Mutating a minibinder against a UPF0332 protein

The starting design is a 65-residue helical minibinder that lies against a UPF0332 protein from Cytophagales, mainly through its first and third helices. Nothing here is measured: all structures and binding effects come from a structure prediction model.

Target sequence (possibly one domain of the protein): MRKSKAETIAYRLAKARQDQADAGTLSTVGSWNGAVNRLYYAAFHAVSALLLQQDIVVKSHVGAKGLFELHFIKTGRIDRKWSKFYTRLFENRNDSDYEDFAVFTADDVLPLIPETDELIGLINALIQEN

Starting binder sequence: QPETEREEFLRFRREYRRLRRAARNGEPGAEAAMARFQEKYGLNAEEVEVTYRVNLDAYELEDDQ

Here is the predicted structure of the unmutated complex.
Amino acid sequence: MRKSKAETIAYRLAKARQDQADAGTLSTVGSWNGAVNRLYYAAFHAVSALLLQQDIVVKSHVGAKGLFELHFIKTGRIDRKWSKFYTRLFENRNDSDYEDFAVFTADDVLPLIPETDELIGLINALIQEN
Amino acid sequence: QPETEREEFLRFRREYRRLRRAARNGEPGAEAAMARFQEKYGLNAEEVEVTYRVNLDAYELEDDQ
């Protein structure tokens, strides 16, 4: 039996919360590049869940970004500051994995943790309204 | 090594630009190829264009490349 839409949304939100927790844990041991990676995936899974609530299936990372922009940012349902923040996490994740000398520090990452929590909280509230 | 999001976008960009060029040139099968591209990414035509533009901006890339 295939997972229902509601089950898939709940699964993606749970993954987002697990990634947030993992970012927190990585930060406590000074693994800043790893923490940045987890913060991006937390936001990605939350955005994916939000889009699925609207019957929009995300099939790629680049597509998630465009779908979020078109369906939530351009429509005014979510403030444009969150598009900019999502782009920042998107770019930081690339830097953390593929730059030879890109090293994130506590000062780079610690402010992102509460901002990511705020974004995911907003997304969760939007999903729960339906 | 898994493909990065930047590498995924560069491939998306290359494919989309080629398909736009094929349509502009009236190449046989261009419409069907664009439909398959759209289905591959799960994006309709407007969504493809927005995805293209927002990722160009994110990576500071130009449309004419």

Binder helix 1 sits by target S60, H61, V62, F90, R93 and N94, while helix 2 reaches target K59 and S60. Helix 3 runs along the target helix spanning V62 to H71 and ends by target F90 and N94. Every mutation is in the binder, and each variant is built on and compared with the best design so far.

1. Problem: Binder E5, in helix 1, lies against target H61, F90 and R93, forming a salt bridge with R93 and a backbone hydrogen bond to N94. Assess whether E5I is likely to gain or lose affinity. Solution: It is predicted to gain a great deal, and E5I is carried forward. Isoleucine gives up the salt bridge but still touches target H61, F90 and R93, and adds Y40. This largely aromatic pocket probably suits a hydrocarbon better than a carboxylate, which is costly to remove from water.

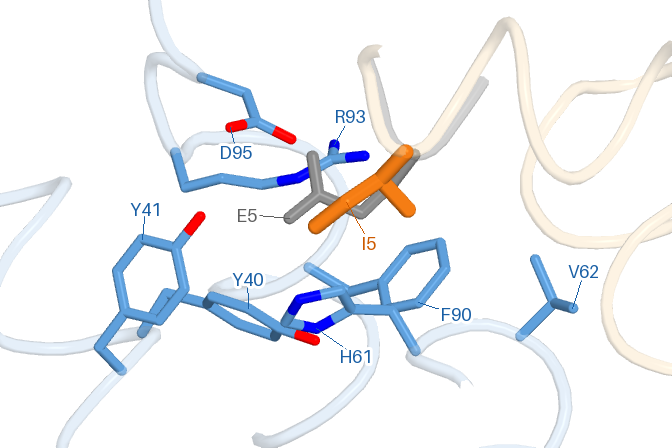
E5I near target Y40, H61, F90 and R93, with the old side chain gray, the new one orange and target residues blue. These views use one predicted model apiece and draw its polar contacts as dashes; the text goes by what most predictions agree on, which may be fewer bonds.

2. Problem: Binder V54, in helix 3, rests against target K65 and E69. Does V54M improve predicted binding? Solution: No, the model has it binding far worse. Methionine touches the same residues, so the contacts alone do not explain the loss. A long, flexible chain may fit poorly where the helices come close.

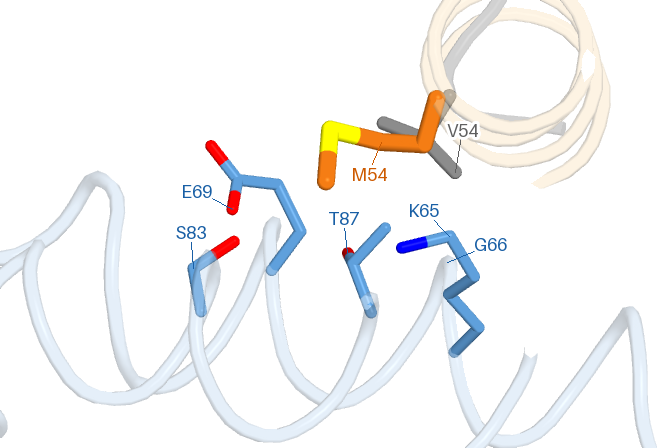
V54M with target K65, G66 and E69.

3. Problem: Binder K40, in helix 2, only grazes target K59. Assume K40R is introduced. Is binding predicted to drop? Solution: No, it is predicted to stay about level, and the mutation is set aside. Arginine keeps the positive charge and the marginal contact, so the target probably sees little difference.

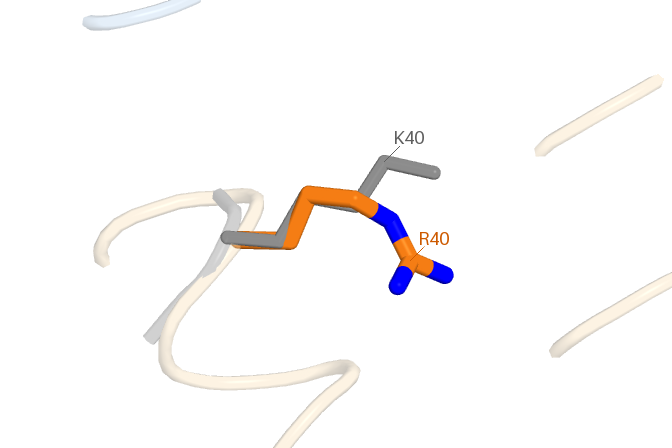
K40R, with no target residue close enough to be drawn.

4. Problem: Binder F9, in helix 1, covers target V62, and binder E46, in helix 3, leans on target L70. Is F9H/E46D likely to gain or lose affinity? Solution: It is predicted to lose affinity. H9 leaves V62 and only brushes target F90 and N94, while D46 hardly reaches L70. Binder E8, F12 and Y41 pick up contacts, but binder N55 loses its hydrogen bond to the V62 backbone and binder Y59 comes off F90. Poorer nonpolar coverage may be responsible, though this variant cannot separate the mutations.

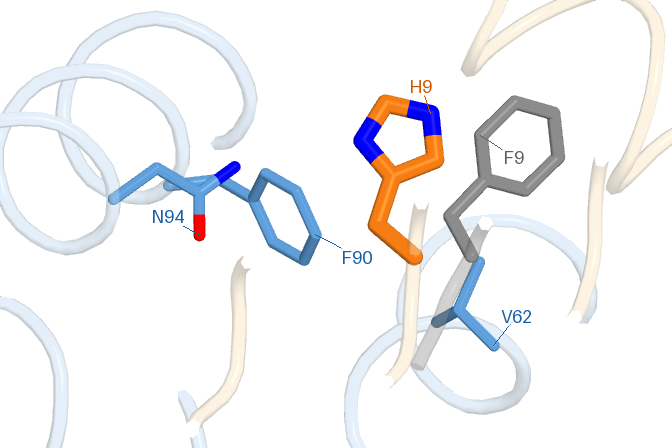
F9H with target V62, F90 and N94.

5. Problem: Binder V54 again sits against target K65 and E69. Is V54K expected to bind better? Solution: No, it is expected to bind far worse. Lysine touches E69 without forming a salt bridge and loses K65, while binder Y41 settles against target S60. Since neutral methionine also fares badly, length is a likelier common cause than charge.

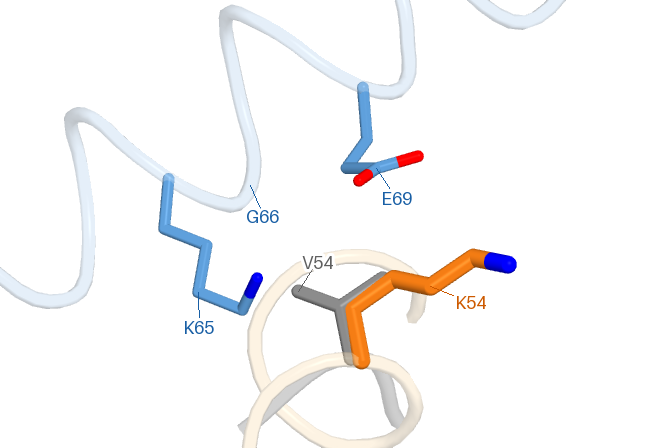
V54K with target K65, G66 and E69.

6. Problem: Binder I5 occupies the pocket formed by target Y40, H61, F90 and R93. Suppose I5W is introduced. Does predicted binding fall? Solution: Yes, sharply. Tryptophan also reaches target Y41 and N94, but binder E8 loses its hydrogen bonds to the backbone of target H61 and V62, and binder N55 stops resting on V62. The large ring probably wedges neighboring residues out of place.

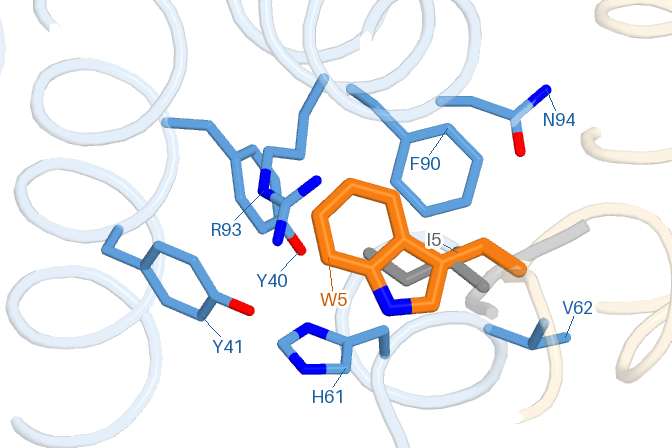
I5W among target Y40, Y41, H61, F90, R93 and N94.

7. Problem: Binder E46 leans on target L70. Assess whether E46D alone is likely to gain or lose affinity. Solution: Likely neither; predicted affinity holds, and the design stays unchanged. The shorter aspartate scarcely meets L70, so that contact seems to matter little. This points to F9H as the main cause of the loss in variant 4.

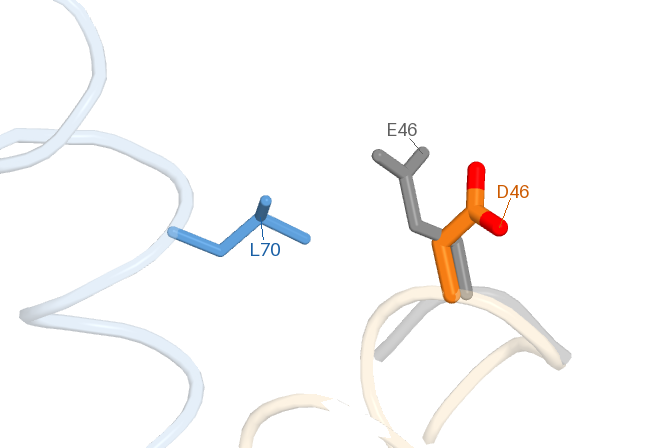
E46D beside target L70.

8. Problem: Binder T4, just before helix 1, and E7, within it, have no lasting contact with the target in the best design so far. Does T4K/E7K improve predicted binding? Solution: No, it is predicted to bind worse. Neither lysine engages the target, so contacts offer no explanation. A threonine with a glutamate three residues later often caps the start of a helix, and these mutations may remove such a cap, but neither is tested alone.

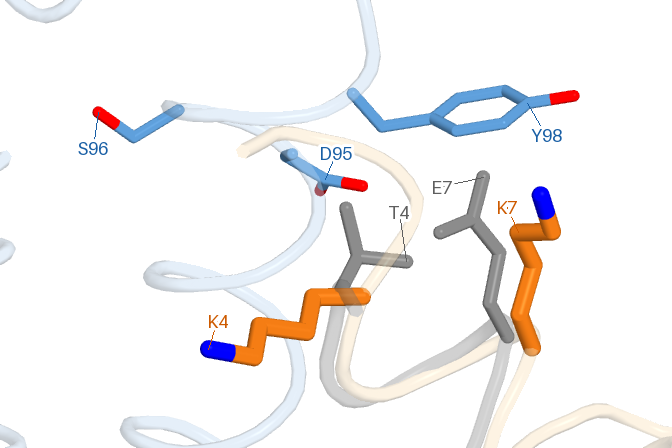
T4K/E7K near target D95, S96 and Y98.

9. Problem: Binder Y41, in helix 2, lightly brushes target K59 and S60. Assume Y41M is introduced. Is binding predicted to drop? Solution: No, it stays about level in the model, and tyrosine is retained. Methionine makes the same faint contacts, suggesting that this edge position needs neither the ring nor its hydroxyl.

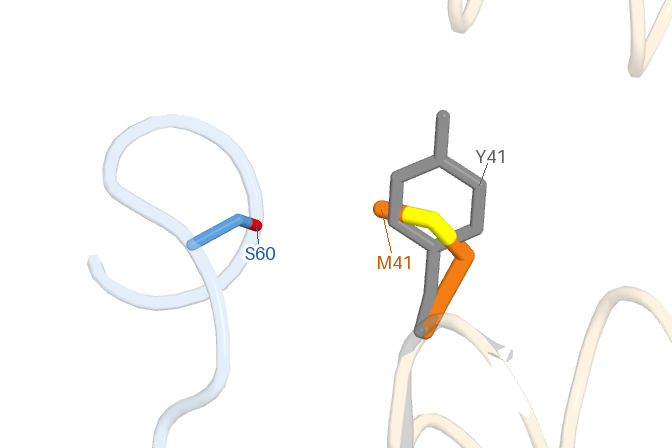
Y41M beside target S60.

10. Problem: Binder R6, in helix 1, has no consistent target partner, and binder E46 touches target L70. Is R6W/E46R likely to gain or lose affinity? Solution: Predicted affinity is about the same, and neither mutation is kept. W6 meets target Y98, R46 stays on L70, and binder E8 and F12 gain contact with target H61 and V62, respectively. The added contacts may be worth little, or the mutations may offset each other.

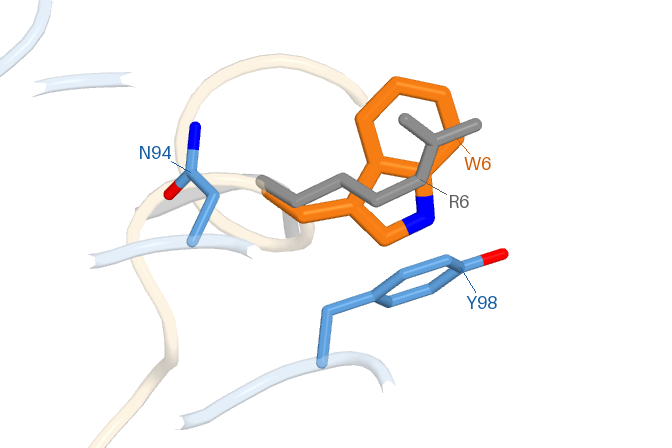
R6W with target N94 and Y98.

11. Problem: Binder K40 skims target K59, and binder E60, in the loop after helix 3, makes no regular target contact. Does K40R/E60G improve predicted binding? Solution: Yes, predicted binding goes up, and both mutations are carried forward. R40 still only skims K59 and G60 finds no partner, so contacts do not account for the gain. Because K40R alone is neutral, E60G or the combination is the likely source. Glycine may help the helix end comfortably, or losing a negative charge may help.

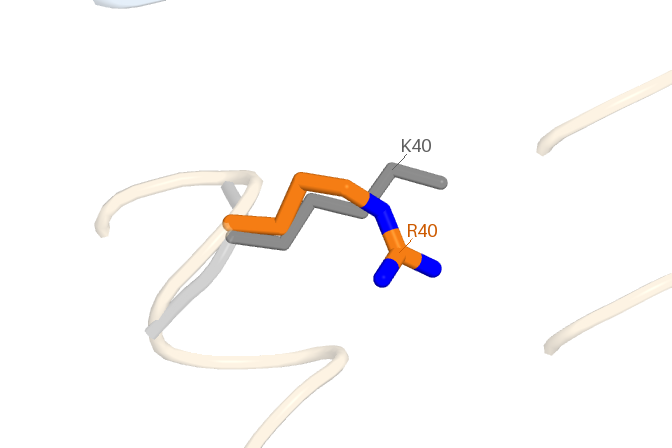
K40R, shown without target residues because none lies near enough.

12. Problem: Binder E46 still rests on target L70. Suppose E46I is introduced. Is binding predicted to drop? Solution: Yes, by a large margin. Isoleucine keeps the L70 contact, which leaves the loss unexplained at the interface. Aspartate is tolerated here, as is arginine alongside R6W, so the position may need a water-friendly side chain or dislike branching next to the backbone.

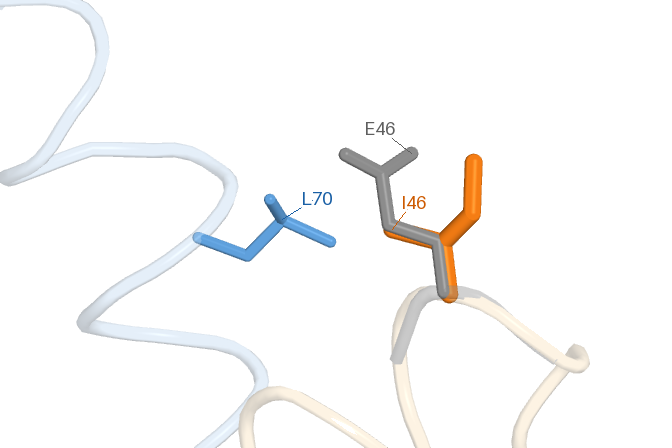
E46I beside target L70.

13. Problem: Binder I5 contacts target Y40, H61, F90, R93 and N94. Binder E8, also in helix 1, lies along target S60 to V62, hydrogen bonding to S60 and the backbone of H61 and V62. Assess whether I5R/E8Y is likely to gain or lose affinity. Solution: It is predicted to lose heavily, and the model cannot place the binder reliably. Putting a charge in the aromatic pocket or replacing the hydrogen-bonding carboxylate could each be responsible.

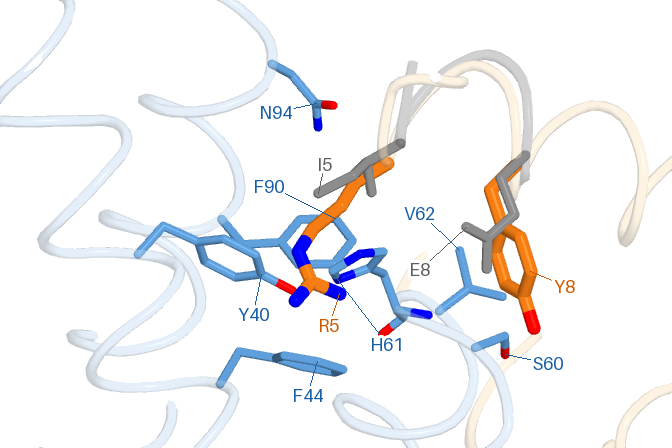
I5R/E8Y laid onto the earlier design's pose, with target Y40, S60, H61, V62 and F90.

14. Problem: Binder Y59, at the end of helix 3, lies against target F90 and N94 and hydrogen bonds to N94. Is Y59W expected to bind better? Solution: Yes, predicted binding improves, and Y59W joins the best design so far. Tryptophan gives up the hydrogen bond but keeps both neighbors and adds target E91. Its broader ring probably covers this surface more fully.

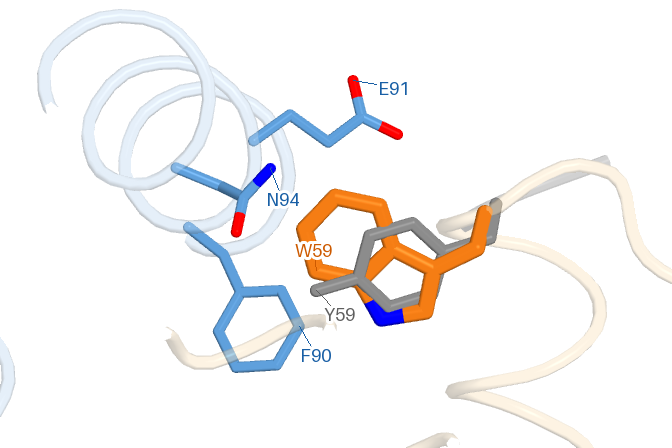
Y59W against target F90, E91 and N94.

15. Problem: Binder E8 hydrogen bonds to target S60 and the backbone of H61 and V62, while binder Y41 rests on S60. Assume E8D/Y41F is introduced. Is binding predicted to drop? Solution: Yes, it is predicted to weaken. D8 loses the hydrogen bonds and just grazes V62, F41 only brushes target K59 and S60, and binder N55 no longer nestles against V62. Aspartate is probably too short to reach. The earlier tolerance of Y41M casts suspicion on E8D, although it is not tested alone.

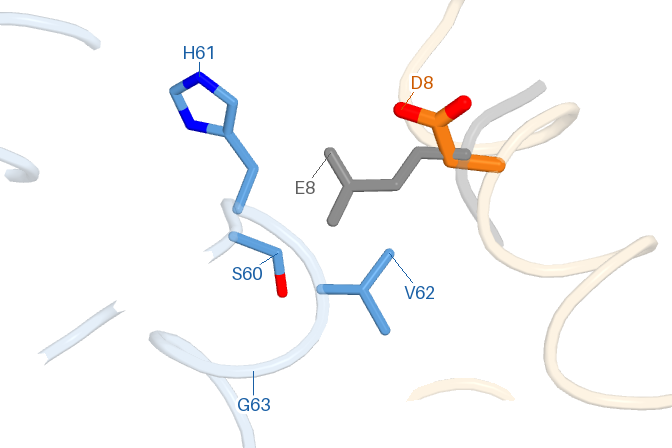
E8D with target S60, H61, V62 and G63.

16. Problem: Besides making those hydrogen bonds, binder E8 lies against nonpolar target V62. Is E8I likely to gain or lose affinity? Solution: The prediction is a large loss. Isoleucine holds no lasting contact and the binder shifts, losing contacts from its T4, R6 and Y41 to target Y98, N94 and S60, respectively. A hydrocarbon cannot accept hydrogen bonds, which apparently help fix the binder's position.

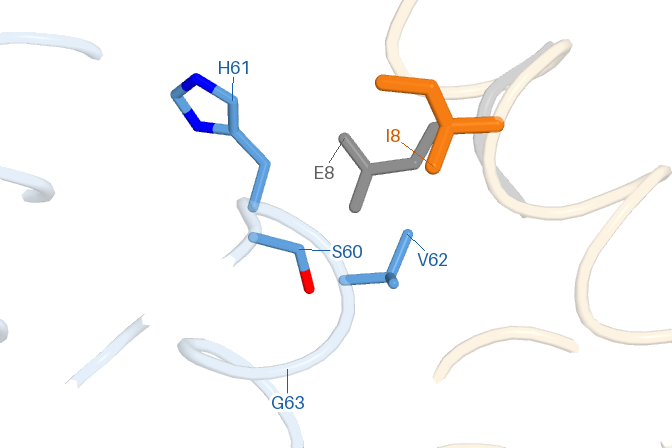
E8I with target S60, H61, V62 and G63.

17. Problem: Binder E8 remains hydrogen bonded to the target's S60 to V62 segment. Does E8R improve predicted binding? Solution: No, predicted binding is far worse, with no dependable placement of the binder. Arginine is longer, oppositely charged and a hydrogen bond donor, so it probably cannot replace a carboxylate facing backbone NH groups.

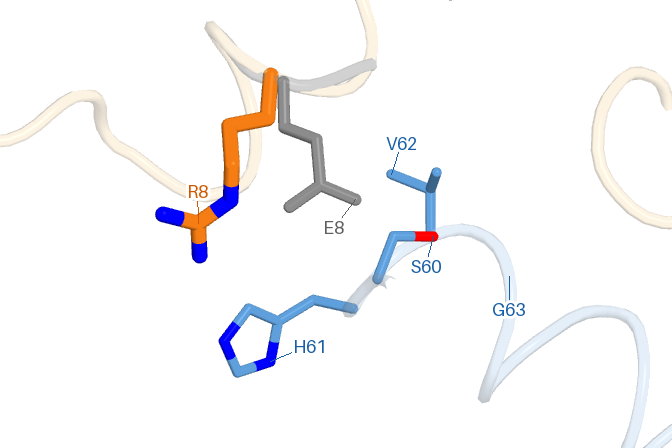
E8R laid onto the earlier design's pose, with target S60, H61, V62 and G63.

The best design overall is variant 14, carrying E5I/K40R/Y59W/E60G. It is predicted to bind far better than the starting design, and the model is confident in its interface.

Final binder sequence: QPETIREEFLRFRREYRRLRRAARNGEPGAEAAMARFQERYGLNAEEVEVTYRVNLDAWGLEDDQ

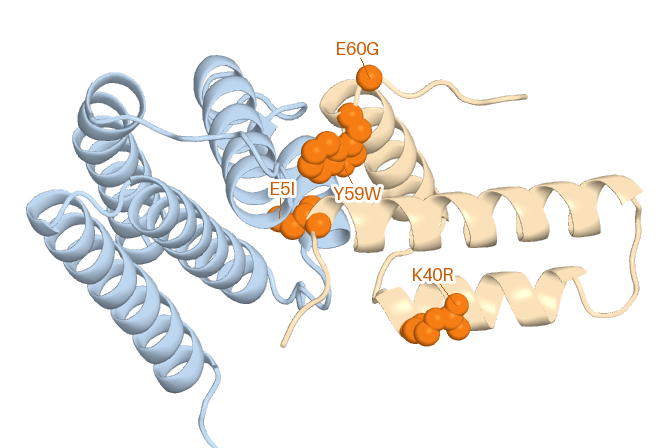
The whole final complex, with the target pale blue, the binder pale orange and the side chains that differ from the start as orange spheres.

For this target, the predictions favor a medium-sized nonpolar side chain, isoleucine, at binder position 5, in the pocket of target Y40, H61, F90 and R93. They favor glutamate at binder 8, with the reach to hydrogen bond to target S60 and the H61 and V62 backbone. Phenylalanine at binder 9 appears useful for covering target V62, compact valine at 54 suits target K65 and E69, and tryptophan at 59 suits target F90, E91 and N94. Binder L43, E47, V50, T51 and N55 complete the interface along target V62 to H71, but their preferences are untested.

Binder positions 40 and 41 tolerate the single substitutions tried, position 46 appears to prefer a charged residue, and glycine at 60 is favored together with R40. The predictions argue against glutamate or an oversized ring at binder 5, replacing the glutamate at 8, long side chains at 54, isoleucine at 46, and lysines at both 4 and 7. Extra contacts alone do not ensure better predicted binding, particularly when they come at the cost of the hydrogen bonds made by binder E8.